User: What chemical problem does this site pose?

Expert: The target, a transcriptional regulator from Actinomycetes, presents a greasy patch of leucine, valine and alanine bordered by charged residues. A binder has to cover the hydrocarbon while accommodating the charges around it. All structures and binding effects here are computed, not measured in a laboratory.

User: The target sequence is: DTNPSPAVLDALAGALRLDEDERMHLDDLARAVAVRRAAPEPARQAPRPGLVQLLESVRPTPGLILDQPSNVLAANPEALRLLDGLTDFAAAERNLVRYVFTHPAARWVFEDWDAMTRDCVAHLRTVQGREPDSPALHAVVHGLCSESAEFADLWAHYDVRTKRGATRTFRHRGVGRFALTSEIVTAPDGQRFVVFQAAPGSPDHDAMTLLGI

The starting binder is: NEVLEEFKERLRRLKEAFDELFEELYQKYGGLDDEEAIEEYRDRREFLIELYEPVVPWLGHEFRREMRRERRRRQ

Does swapping L to M at position 48, in the binder's second helix, reduce affinity?

Expert: Yes, predicted affinity falls sharply. L48 rests against target V8, while the mutant has no reliable docked arrangement. Methionine's unbranched, flexible chain may fit less well, but the contacts don't explain so large a loss.

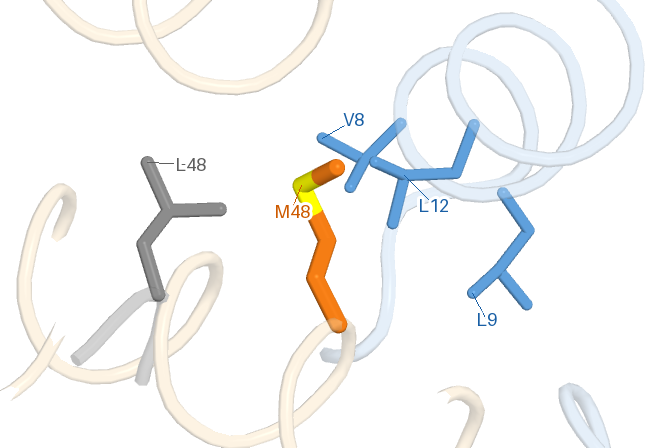
L to M at position 48, overlaid on the earlier pose near target V8, L9 and L12, with the old side chain gray, the new one orange and target residues blue. Dashes in these pictures mark polar contacts in a single prediction; the text follows the consensus of the predictions, so the two can differ.

User: Would L to F at position 21, in the first helix, be a step backward?

Expert: No, it is a predicted step forward. L21 touches target V8 and L12, and F21 adds A11, so the broader ring probably covers more of the greasy patch. Elsewhere, binder R44 gains a hydrogen bond to the backbone of target T2 and binder W58 reaches target L26, while binder L48 loses its contact with V8. This mutant becomes the working design.

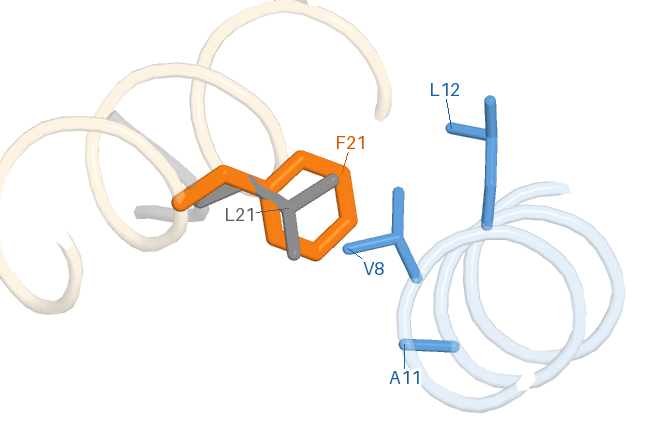
L to F at position 21, with target V8, A11 and L12.

User: Might a mutant with R to T at position 44 and L to W at position 48 bind more poorly?

Expert: Yes, much poorer binding is expected. R44 bonds to the target's T2 backbone and L48 only grazes V8, but the mutant cannot be placed with confidence. Threonine may be too short or tryptophan too bulky, and the pairing leaves the cause open.

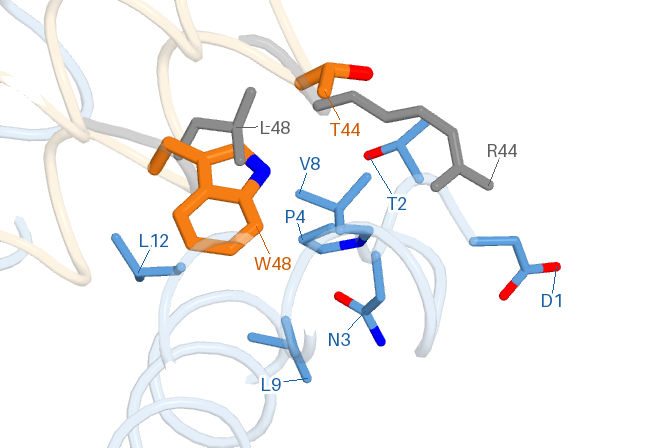
R to T at position 44 and L to W at position 48, with target D1 through P4, V8, L9 and L12.

User: Does L to M at position 14 outperform the working design?

Expert: No, it is predicted to underperform badly. L14, in the first helix, nestles against target L16, which methionine hardly reaches. The binder shifts, and its D43 and R44 lose hydrogen bonds to target N3 and T2. Leucine's branched shape may help hold the whole binder in register.

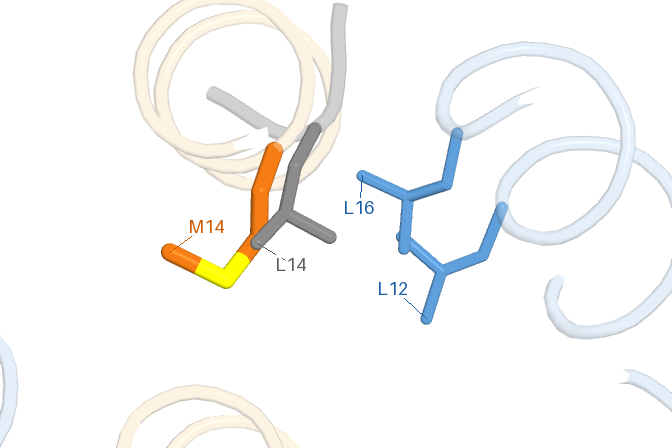
L to M at position 14, with target L12 and L16.

User: Do E to M at position 6 and F to R at position 47 together reduce affinity?

Expert: Yes, computed affinity drops steeply, and no dependable pose emerges. E6 has no consistent partner, but F47 lies against target N3, P4, V33, A34 and R37. Putting a positive charge on that largely nonpolar surface, beside R37, is a plausible cause, though neither swap is isolated.

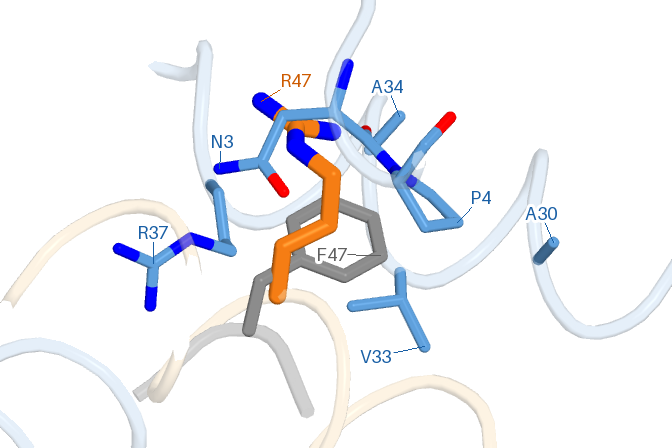
F to R at position 47, overlaid on the earlier pose near target P4, V33, A34 and R37.

User: Would R to W at position 13 with D to Q at position 43 be a step backward?

Expert: Yes, predicted binding worsens greatly, leaving the docking uncertain. R13 hydrogen-bonds to the backbone of target A15, despite sitting near the like-charged R17. D43 bonds to target N3 and forms a salt bridge with R37. Tryptophan lacks arginine's flexible polar tip and glutamine has no charge, so either loss could matter.

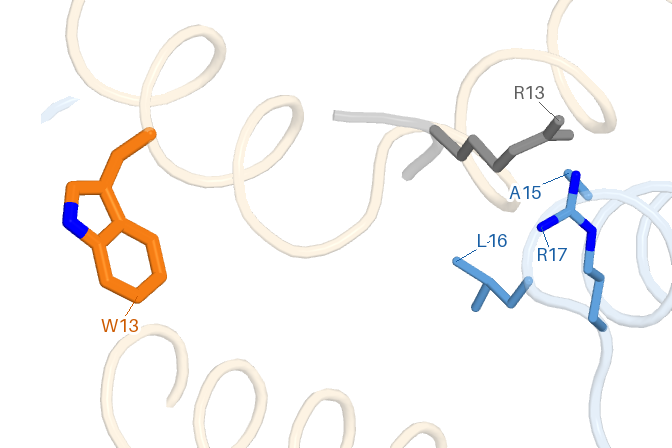
R to W at position 13, overlaid on the earlier pose near target A15, L16 and R17.

User: Might P to D at position 54 be expected to weaken binding?

Expert: No, the prediction is that it binds better. P54, in the second helix, touches target L29. Aspartate keeps that contact and adds a salt bridge to target R36, the likely source of the gain. Binder E46 also reaches target H142 and binder L51 picks up L29, while W58 loses L26. The working design now carries F21 and D54.

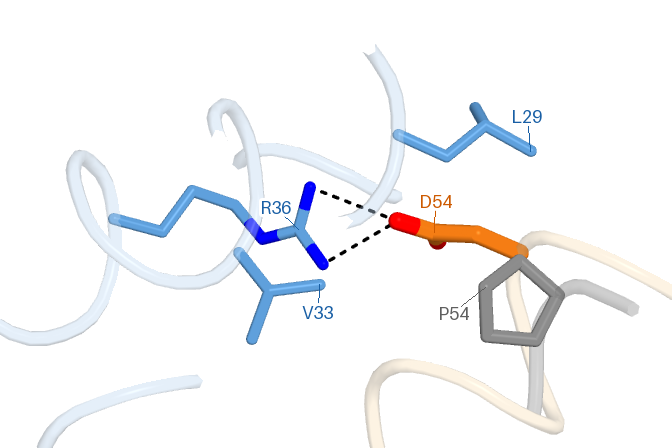
P to D at position 54, with target L29, V33 and R36.

User: Does E to A at position 53 outperform the working design?

Expert: No, they perform alike in the predictions. E53 leans on target W155, whereas alanine only brushes H142, C145 and W155. Binder E46 and D54 also lose their packing against H142 and L29. These contacts appear to contribute little, and E53 stays.

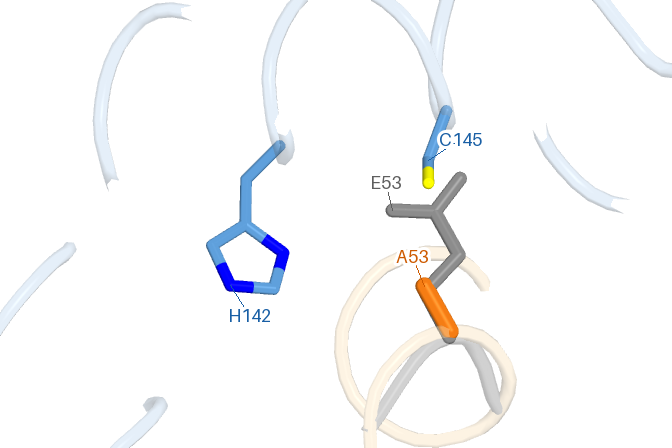
E to A at position 53, overlaid on the new pose with target H142 and C145.

User: Does F to Q at position 47 reduce affinity?

Expert: Yes, modelled affinity decreases markedly. Glutamine hydrogen-bonds to target N3 and still touches R37, but gives up the ring's contacts with P4, V33 and A34. The binder moves, its L48 regaining V8 while its E46 loses the R37 salt bridge and the H142 contact. One hydrogen bond apparently cannot replace that nonpolar coverage, which also fits the earlier mutant carrying arginine here.

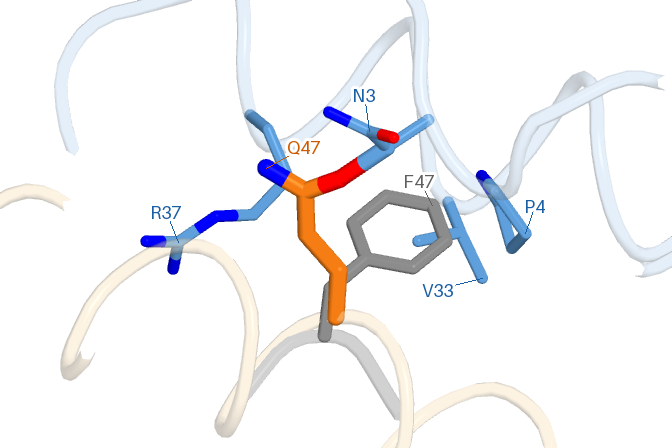
F to Q at position 47, overlaid on the new pose with target N3, P4, V33 and R37.

User: Would L to F at position 51 with V to I at position 55 be a step backward?

Expert: No, the predictions make it a step forward. L51 touches target L29 and A30, while F51 also reaches P4, L9, L12, L26 and V33. V55 skims L26 and L29, and the larger I55 settles against L26. Binder D54 loses its L29 contact. Fuller filling of the hydrophobic patch probably explains the gain, though the credit can't be divided. Both swaps join the working design.

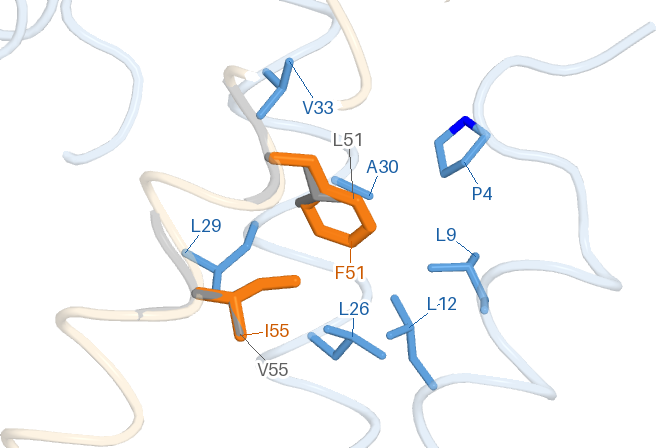
L to F at position 51 and V to I at position 55, overlaid on the new pose with target P4, L9, L12, L26, L29, A30 and V33.

User: Might E to D at position 46 with H to Y at position 61 bind more poorly?

Expert: No, similar binding is expected. E46 forms a salt bridge with target R37, but the shorter aspartate only skirts R37 and H142. H61 touches target Y158, while tyrosine finds no lasting partner. New contacts from binder I49 to target H142 and binder E53 to target C145 might compensate. Neither swap is kept.

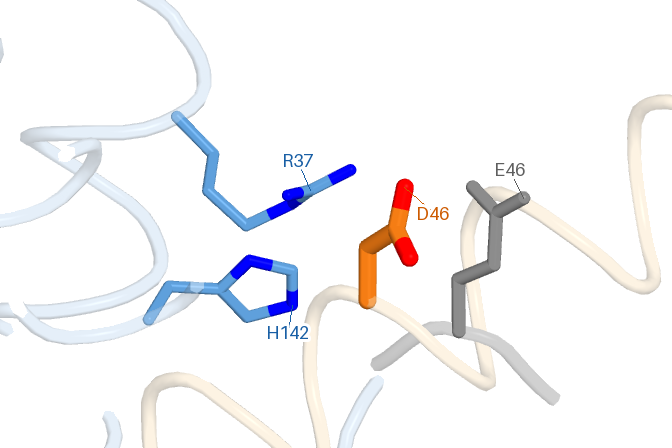
E to D at position 46, with target R37 and H142.

User: Does H to Y at position 61 alone outperform the working design?

Expert: No, their predicted binding is about equal. The contact with target Y158 again disappears, while binder D43 gains a backbone hydrogen bond to target R37. The histidine contact seems dispensable, but tyrosine offers no advantage, so H61 remains.

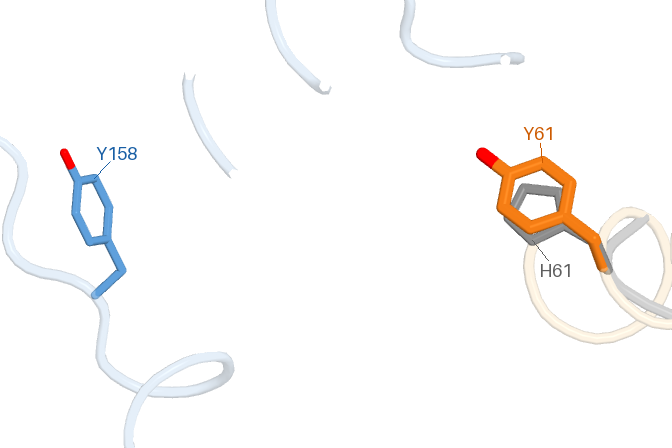
H to Y at position 61, with target Y158.

User: Does P to R at position 57 reduce affinity?

Expert: No, predicted affinity holds steady. P57 sits against target W155, and arginine makes no persistent contact. This part of the second helix seems tolerant, and the working design is unchanged.

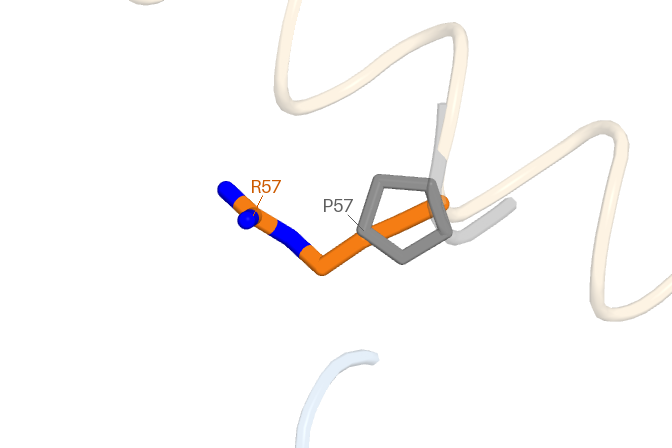
P to R at position 57, overlaid on the new pose with no target residue close enough to draw.

User: Would Y to E at position 52 be a step backward?

Expert: Yes, computed binding is far worse. Neither side chain steadily touches the target, so direct contacts don't explain it. Yet the binder shifts, and its R10 stops packing against target L16. Tyrosine may support the binder's own fold in a way that charged glutamate cannot, so it stays.

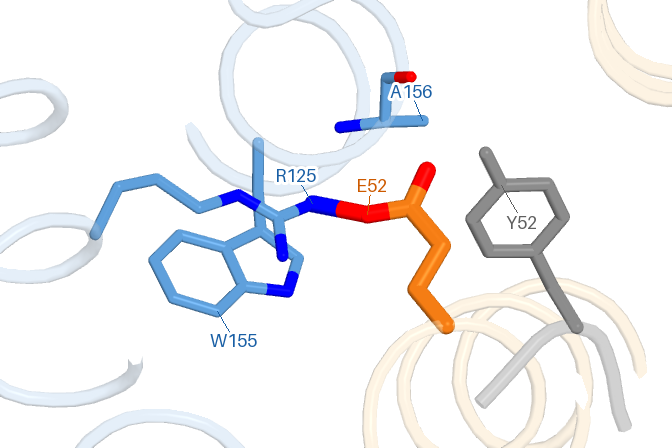
Y to E at position 52, overlaid on the new pose with target R125, W155 and A156.

User: Might E to D at position 46, by itself, bind more poorly?

Expert: No, binding is expected to be similar. The salt bridge to target R37 dwindles to a glancing contact, perhaps tolerated because binder D43 and E50 also pair with that arginine. E46 is retained.

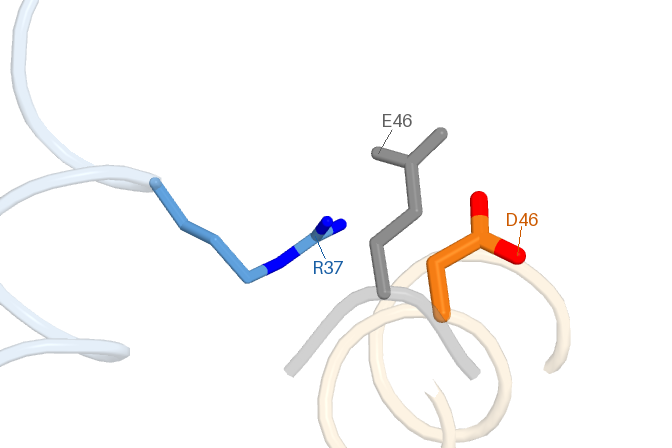
E to D at position 46, with target R37.

User: Which design comes out best?

Expert: The one carrying F21, F51, D54 and I55. It is predicted to bind far better than the start, with a confidently modelled interface.

Its sequence is: NEVLEEFKERLRRLKEAFDEFFEELYQKYGGLDDEEAIEEYRDRREFLIEFYEDIVPWLGHEFRREMRRERRRRQ

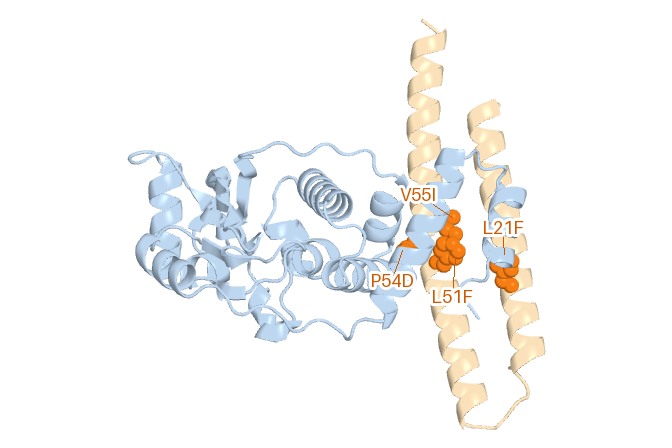
The whole final complex, with the target pale blue, the binder pale orange and side chains that differ from the start as orange spheres.

User: So what does this target want from a binder?

Expert: The predictions favor broad nonpolar coverage. That means phenylalanine at binder position 21 over target V8, A11 and L12, another at 47 over P4, V33 and A34, and F51 with I55 against the patch around L26. Binder L14 covers target L16, and binder F18 and W58 add packing, though those two are never varied.

At the border, the predictions favor acids facing target R36 and R37, with D54 the best-supported addition to binder D43, E46 and E50. Binder positions 46, 53, 57 and 61 tolerate the swaps tried. The changes to avoid are a polar side chain at 47, methionine in place of L14 or L48, and glutamate in place of Y52, even though that tyrosine has no steady hold on the target.